Antibody variants against a DUF4298 domain-containing protein

An aspartate in a target loop sits where the antibody's two chains meet, held by a histidine from one and an arginine from the other. It belongs to a DUF4298 domain-containing protein from Vibrionaceae. All structures and effects on binding described here come from computation, not experiment.

Target sequence: MEYHYTNNDRLMQLNDLKGHLTLLIAHLQLNHNDAKIISIYERALFDVDELICNGFNQNQLLNVSDSIPDLFNRHKDWVPPLEVGSDGKLSEPQWFLALENYLQPVLKSAREIKELGAR

Starting antibody Fv: VH: EVQLVQSGAEVKKPGASVKVSCKASGYTITKDAYHWVRQAPGQGLEWIGGINLYFDKIVYRRKFQGRVTMTADTSTSTVYMELSSLRSEDTAVYYCARDYGEEPFAVWGQGTLVTVSS VL: DVQVTQSPSSLSASVGDRVTITCRSSQSLLIAGKYNLLSWYLHKPGKAPQLLIYEASNRASGVPDRFSGSGSGTDFTLTISSLQPEDFATYYCMQDYSNYRTFGQGTKVEIK

Predicted structure:
């Protein structure tokens, strides 16, 4: 299969994704998040490691990218327990507001590996 | 291209239970959320609860807590809603709906009429 | 629970009319500073509900251009720019900001 990215470009992209997933998982763990949500990203991290170690094709890269949820787009029944404020209204906890800084790099890297690249 | 096909109409006596099925065709349900919504005669739409198979979570509306159970059988791509201790006000059309990604309740089952009468 | 309230409860209109339905939430539906978690549905007797608008303003797949949604935070509007014969139905807004879903009471659009 012809790629617009070299094999070395893809390895750099996978290592970036690995690093971003590691930081996201740590952020989720520190805030006592649901073990199921964390396990989804841990599975993705495992799959990224397998591709780094064992090689990859574009279909495998696509499958990993598709396995990584955007929590904001899949916010339905996973949205963390909203906090009840002093006014009785629901609000977002601070760790969830900070989640953007950890999730966006993961999503950018995931999108990058599923693209063939411009040339 | 996902279709939701529900089980047929049911007639029940007060105090009985009903279990409605909702079969998803053309897709594996392990990455979806499914919700149940009812409409009693002359009333609006009322959300009952949902089961999220991707995040492994179940949420019931408080008024149904203790009377409703939602389950899934991934081998048959079927979700179920069981409502117990039926009352006449539980007479309604019960819908299942799929919730995936950005479009909430983009796909609905055809509805199942449950009639509770003595 | 987050409540949503529609106005009006019913209206009469003619084919070709512009129709406006409002939905007001008891608190903001904006999450992550980005998404207004409010959707609109069309429902006819004997048929399943149909999604029209999601995230306040996005038209669902296959929904005609005459349907549009607007608003942010607590106040939302569904507009039908030129009412067609098939648009006579009951319309519902729904919030999914929290784990619970809440429908408005419905707005019945009838032939004048």
């Amino acid at each position: 299969m012809e790629y617009h990215y070299t094999n070395n470009d893809r390895l750099m992209q996978l290592n970036d994704l690995k690093g971003h997933l590691t930081l996201l998982i740590a952020h989720l763990q520190l805030n006592h998040n649901d073990a199921k949500i964390i396990s989804i990203y841990e599975r993705a991290l495992f799959d990224v490691d397998e591709l780094i170690c064992n090689g990859f094709n574009q279909n495998q890269l696509l499958n990993v990218s598709d396995s990584i949820p955007d929590l904001f787009n899949r916010h339905k029944d996973w949205v963390p327990p909203l906090e009840v404020g002093s006014d009785g209204k629901l609000s977002e906890p601070q760790w969830f507001l900070a989640l953007e800084n950890y999730l966006q790099p993961v999503l950018k890297s995931a999108r990058e590996i599923k693209e063939l690249g411009a040339r | 291209e996902v279709q939701l096909v529900q089980s047929g109409a049911e007639v029940k006596k007060p105090g009985a239970s009903v279990k409605v099925s909702c079969k998803a065709s053309g897709y594996t349900i392990t990455k979806d959320a499914y919700h149940w919504v009812r409409q009693a005669p002359g009333q609006g739409l009322e959300w009952i609860g949902g089961i999220n198979l991707y995040f492994d979570k179940i949420v019931y509306r408080r008024k149904f807590q203790g009377r409703v159970t939602m389950t899934a059988d991934t081998s048959t791509s079927t979700v179920y809603m069981e409502l117990s201790s039926l009352r006449s006000e539980d007479t309604a059309v019960y819908y299942c709906a799929r919730d995936y990604g950005e479009e909430p309740f983009a796909v609905w089952g055809q509805g199942t009429l449950v009639t509770v009468s003595s | 629970d987050v409540q949503v309230t529609q106005s009006p409860s019913s209206l009469s209109a003619s084919v070709g009319d512009r129709v406006t339905i409002t939905c007001r939430s008891s608190q903001s539906l904006l999450i992550a500073g980005k998404y207004n978690l409010l959707s609109w549905y069309l429902h006819k007797p004997g048929k399943a509900p149909q999604l029209l608008i999601y995230e306040a303003s996005n038209r669902a797949s296959g929904v005609p251009d005459r349907f549009s949604g607007s608003g942010s935070g607590t106040d939302f509007t569904l507009t039908i720019s030129s009412l067609q014969p098939e648009d006579f139905a009951t319309y519902y807004c729904m919030q999914d900001y929290s784990n619970y879903r809440t429908f408005g009471q419905g707005t019945k659009v009838e032939i004048k």

Numbering is sequential along each chain. Antibody residues are labelled heavy-chain or light-chain; all others, including that aspartate, Asp77, are the target's. Each candidate adds one mutation to the working design, the best so far, and is compared with it.

Heavy-chain Gly101, in CDR-H3, grazes Asn73 and Arg74. What does Gly101→Lys do?

Prediction: The modelled interface is about as good as before, and glycine stays. Lysine only brushes those residues and Lys76, apparently finding no partner for its charge.

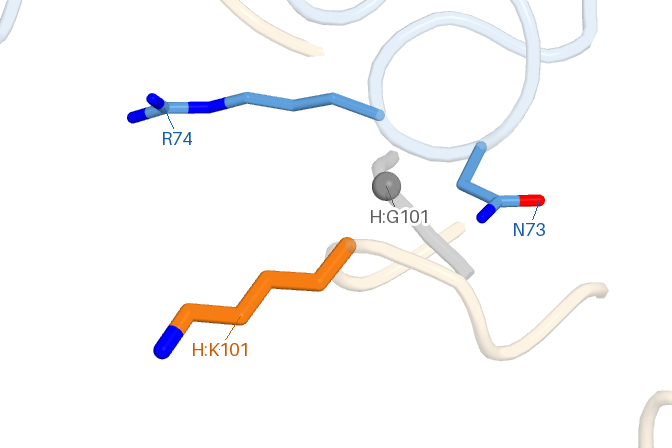
Heavy-chain Gly101→Lys near Asn73 and Arg74, with the old residue gray, the new one orange and target residues blue. The close-ups each come from a single predicted structure, whose polar contacts are dashed; a bond that most other predictions lack is treated as absent in the text.

Light-chain Ala32, in CDR-L1, rests against Phe72 and hydrogen-bonds through its backbone to Glu92. How does Ala32→Arg fare?

Prediction: The modelled interface improves, and this becomes the working design. Arginine keeps the backbone bond, meets Phe96 and forms salt bridges with Asp70 and Glu100. Pairing with these acids probably outweighs the lost contact between light-chain Tyr35 and Phe72.

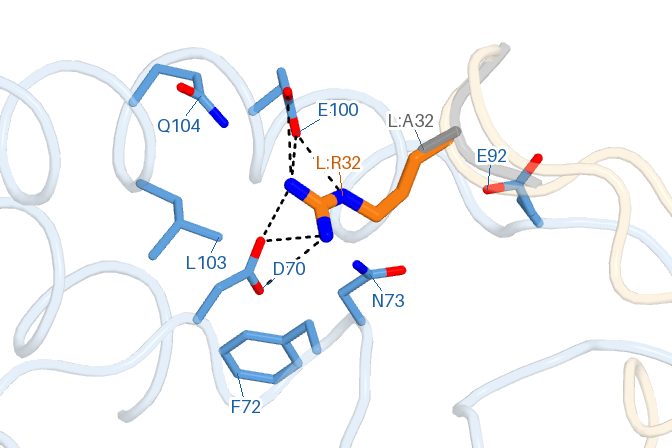
Light-chain Ala32→Arg among target Asp70, Phe72, Glu92 and Glu100.

Next door, light-chain Ile31 lies against Glu92 and Phe96. What follows from Ile31→Tyr?

Prediction: This candidate scores above the working design and replaces it. Tyrosine retains both contacts and reaches Pro80, while light-chain Tyr97 gains a hydrogen bond to Glu92. The larger ring may fill this partly hydrophobic patch better.

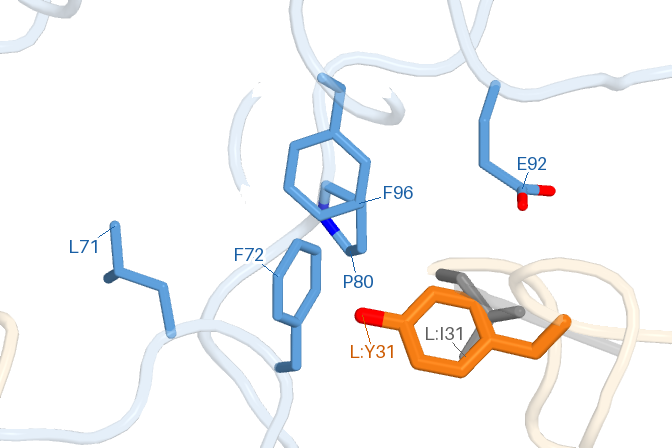
Light-chain Ile31→Tyr with target Pro80, Glu92 and Phe96.

Heavy-chain Phe55, in CDR-H2, nestles among Ile37, Ile40, Pro69, Leu71 and Trp78. What is the effect of Phe55→Ser?

Prediction: The mutation is predicted to be tolerated, but is not adopted. Serine merely skims Lys36 and Asp77. Heavy-chain Tyr54 picks up Leu71, yet the contacts do not really explain why losing so much hydrophobic packing matters so little.

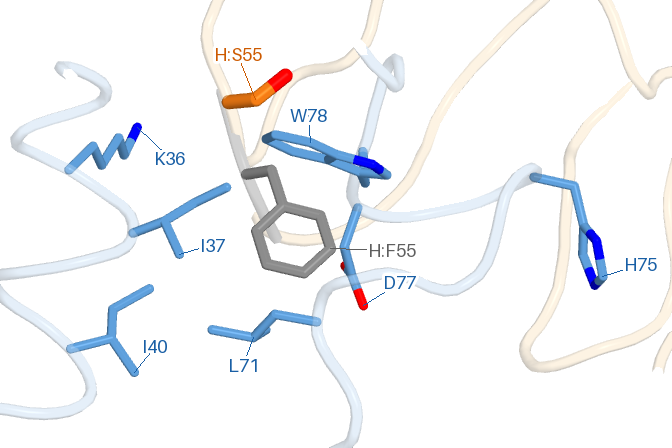
Heavy-chain Phe55→Ser beside target Ile37, Ile40, Leu71 and Trp78.

Light-chain Asn99, in CDR-L3, contacts Val79. How does Asn99→Pro compare?

Prediction: It scores about level with the working design, which stands. Proline lightly touches Leu82 instead, suggesting that the Val79 contact is dispensable.

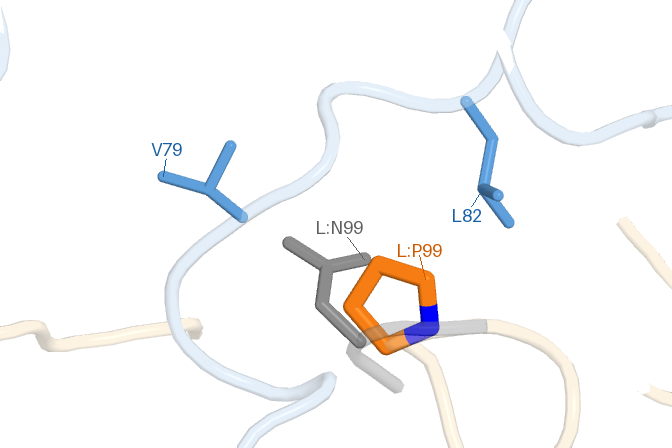
Light-chain Asn99→Pro near target Val79 and Leu82.

Light-chain Arg32 now touches Phe72, pairs with Glu100 and bonds through its backbone to Glu92. What happens with Arg32→Gly?

Prediction: The modelled interface deteriorates, so arginine stays. Glycine preserves only the backbone bond, which supports the idea that arginine's charge and reach matter here.

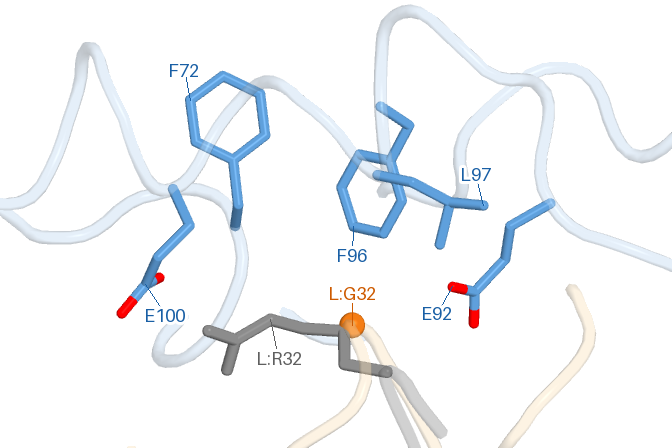
Light-chain Arg32→Gly with target Phe72, Glu92 and Glu100.

Heavy-chain Asp99, in CDR-H3, grazes Lys76 and, in the starting design, lies close to Asp77. How does Asp99→Gly fare?

Prediction: The mutation is predicted to be advantageous and is carried forward. Glycine makes only faint contact with His75 and Asp77, and light-chain Lys34 loses its salt bridge to Glu100. The likely benefit is relief of repulsion between two nearby carboxylates.

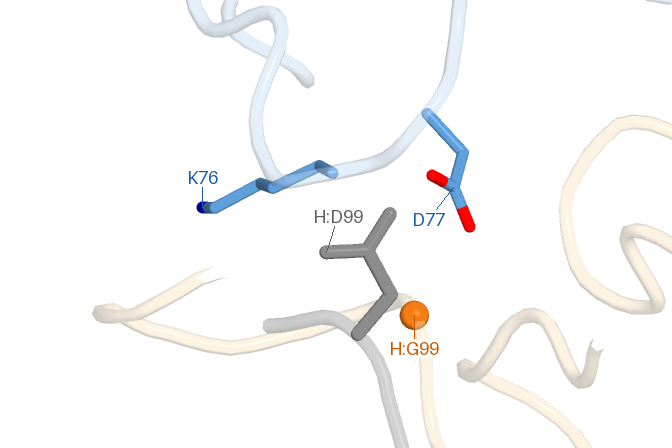
Heavy-chain Asp99→Gly beside target Lys76 and Asp77.

Heavy-chain Asn52, in CDR-H2, sits just within reach of Lys76, Asp77 and Trp78. What does Asn52→Gly do?

Prediction: The modelled interface neither improves nor deteriorates appreciably, and asparagine is retained. Glycine brushes Asp77, which loses its hydrogen bond to heavy-chain His35. The asparagine side chain seems to contribute little in this design.

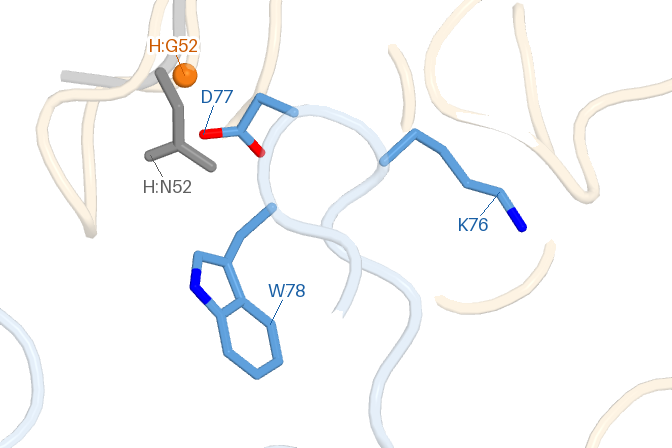
Heavy-chain Asn52→Gly near target Lys76, Asp77 and Trp78.

Heavy-chain Gly99 scarcely reaches His75 and Asp77. What follows from Gly99→Arg?

Prediction: The candidate scores above the working design and takes its place. Arginine forms a salt bridge with Asp77, lies along Arg74 and His75, and hydrogen-bonds to the Arg74 backbone. The order at this position, basic over neutral over acidic, points to charge complementarity with Asp77. Heavy-chain Tyr54 and Phe55 also trade some hydrophobic contacts for Lys36.

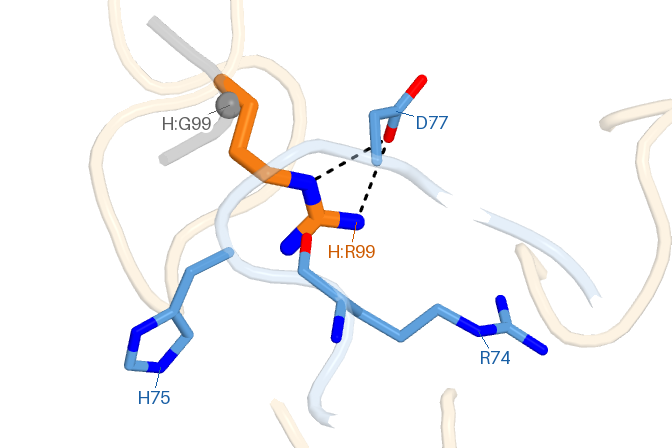
Heavy-chain Gly99→Arg with target Arg74, His75 and Asp77.

Light-chain Lys34, in CDR-L1, initially pairs with Glu100 but now has no stable partner. How does Lys34→Tyr compare?

Prediction: It scores below the working design and is dropped. Tyrosine finds no lasting contact either. Removing a positive charge near Glu100 may matter, but the direct contacts offer no explanation.

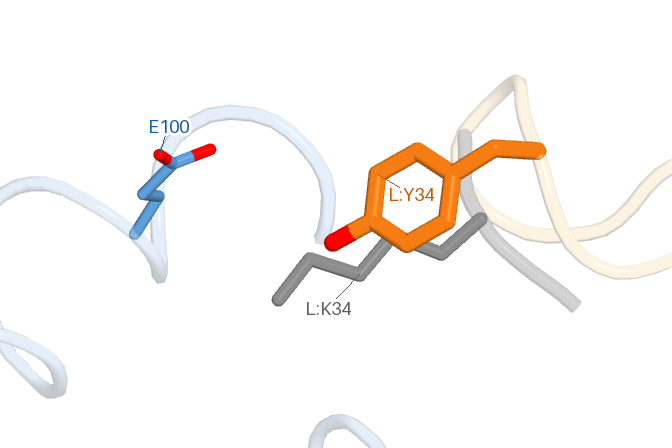
Light-chain Lys34→Tyr shown with target Glu100.

Light-chain Gln27, in CDR-L1, lies against Lys89 and Leu90 in a target strand and hydrogen-bonds to the Leu90 backbone. What is the effect of Gln27→Ile?

Prediction: The modelled interface deteriorates sharply, and glutamine remains. Isoleucine makes no sustained contact. Its branched, nonpolar side chain cannot replace the amide's hydrogen bonding, which probably releases this edge of the interface.

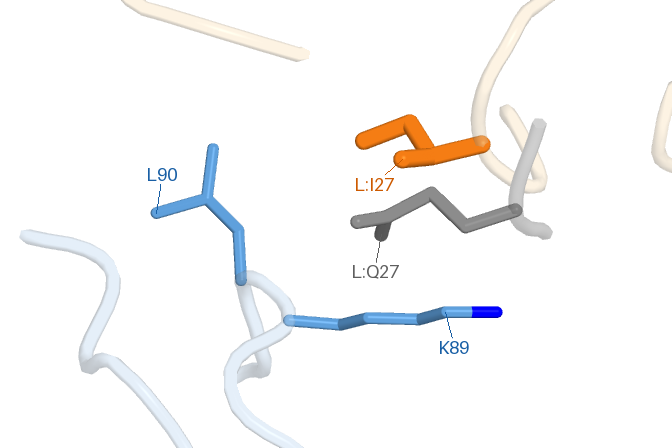
Light-chain Gln27→Ile beside target Lys89 and Leu90.

Heavy-chain Asn52 now hydrogen-bonds to the Lys76 backbone. What happens with Asn52→Trp?

Prediction: The mutation is predicted to be severely damaging and is discarded. Tryptophan bonds to the backbones of Lys76 and Asp77 and presses against Asp77 and Trp78, but heavy-chain Tyr54 loses Lys36 and Lys76. Since glycine is tolerated here, excess bulk shifting the fit is the likelier cause than loss of asparagine.

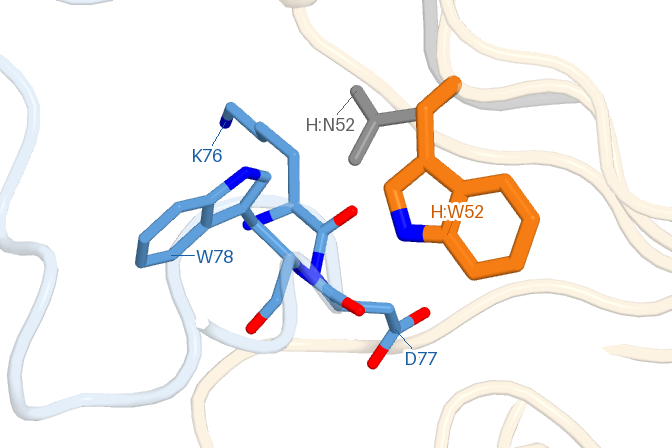
Heavy-chain Asn52→Trp near target Lys76, Asp77 and Trp78, with the old binder overlaid on the new pose.

Light-chain Leu37, in CDR-L1, leans on Arg74. How does Leu37→Trp fare?

Prediction: This candidate scores far below the working design, so leucine is kept. Tryptophan still touches Arg74, but heavy-chain Lys31 and Tyr54 lose their backbone hydrogen bonds to the target. The large indole may nudge the whole antibody out of position.

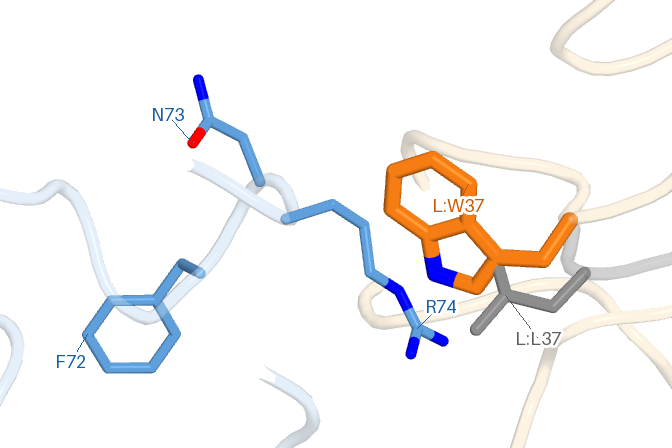
Light-chain Leu37→Trp with target Phe72, Asn73 and Arg74.

Heavy-chain Tyr54, in CDR-H2, contacts Lys36, Ile40 and Lys76, and its backbone hydrogen-bonds to Lys36. What does Tyr54→Met do?

Prediction: The modelled interface deteriorates, and tyrosine stays. Methionine keeps Ile40 and Lys76 and adds Pro69, but lets go of Lys36. A flat ring may support the long lysine side chains better than a flexible thioether.

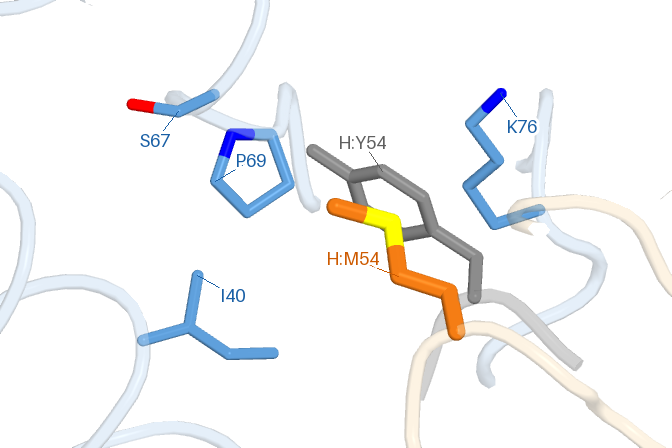
Heavy-chain Tyr54→Met near target Ile40, Pro69 and Lys76, with the old binder overlaid on the new pose.

Heavy-chain Glu102, in CDR-H3, rests on His75. What follows from Glu102→His?

Prediction: The mutation is predicted to be damaging and is not kept. Histidine contacts Asn73 instead, and heavy-chain Tyr54 and Phe55 lose Lys36. An acid may better suit the basic stretch from Arg74 to Lys76, although the glutamate forms no salt bridge there.

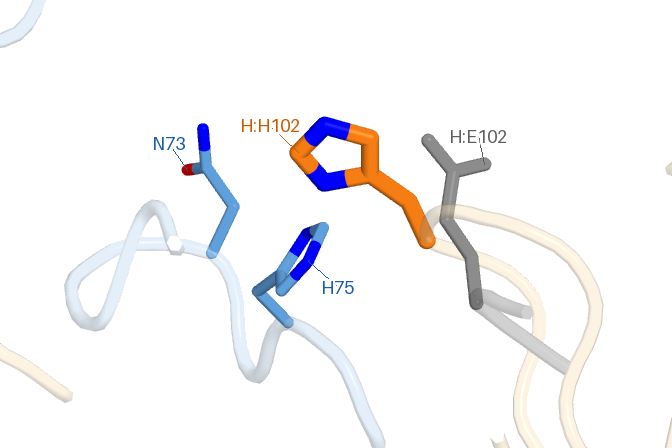
Heavy-chain Glu102→His beside target Asn73 and His75.

The best design in the series combines light-chain Ile31→Tyr/Ala32→Arg with heavy-chain Asp99→Arg. It scores far above the start, and its interface is modelled with confidence.

Final sequence: VH: EVQLVQSGAEVKKPGASVKVSCKASGYTITKDAYHWVRQAPGQGLEWIGGINLYFDKIVYRRKFQGRVTMTADTSTSTVYMELSSLRSEDTAVYYCARRYGEEPFAVWGQGTLVTVSS VL: DVQVTQSPSSLSASVGDRVTITCRSSQSLLYRGKYNLLSWYLHKPGKAPQLLIYEASNRASGVPDRFSGSGSGTDFTLTISSLQPEDFATYYCMQDYSNYRTFGQGTKVEIK

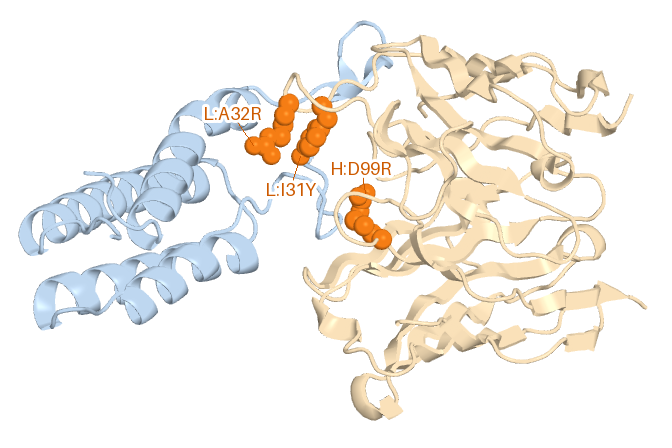
The final complex, with the target pale blue, the antibody pale orange and side chains that differ from the start as orange spheres.

Against this target, the predictions favor positive charge aimed at the acids: heavy-chain Arg99 and light-chain Arg101 at Asp77, supported by heavy-chain His35, and light-chain Arg32 at Asp70 and Glu100. They favor aromatic rings at light-chain position 31, against Pro80 and Phe96, and heavy-chain position 54, against Lys36, Ile40 and Lys76. A hydrogen-bonding glutamine at light-chain position 27 appears to secure the Leu90 backbone, and light-chain Lys34 and heavy-chain Glu102 are preferred for less certain reasons.

Heavy-chain positions 55 and 101 and light-chain position 99 tolerate the replacements tried. The predictions disfavor an acid beside Asp77, a small residue at light-chain position 32 and, most strongly, isoleucine at light-chain position 27 or bulky tryptophan at heavy-chain position 52 or light-chain position 37.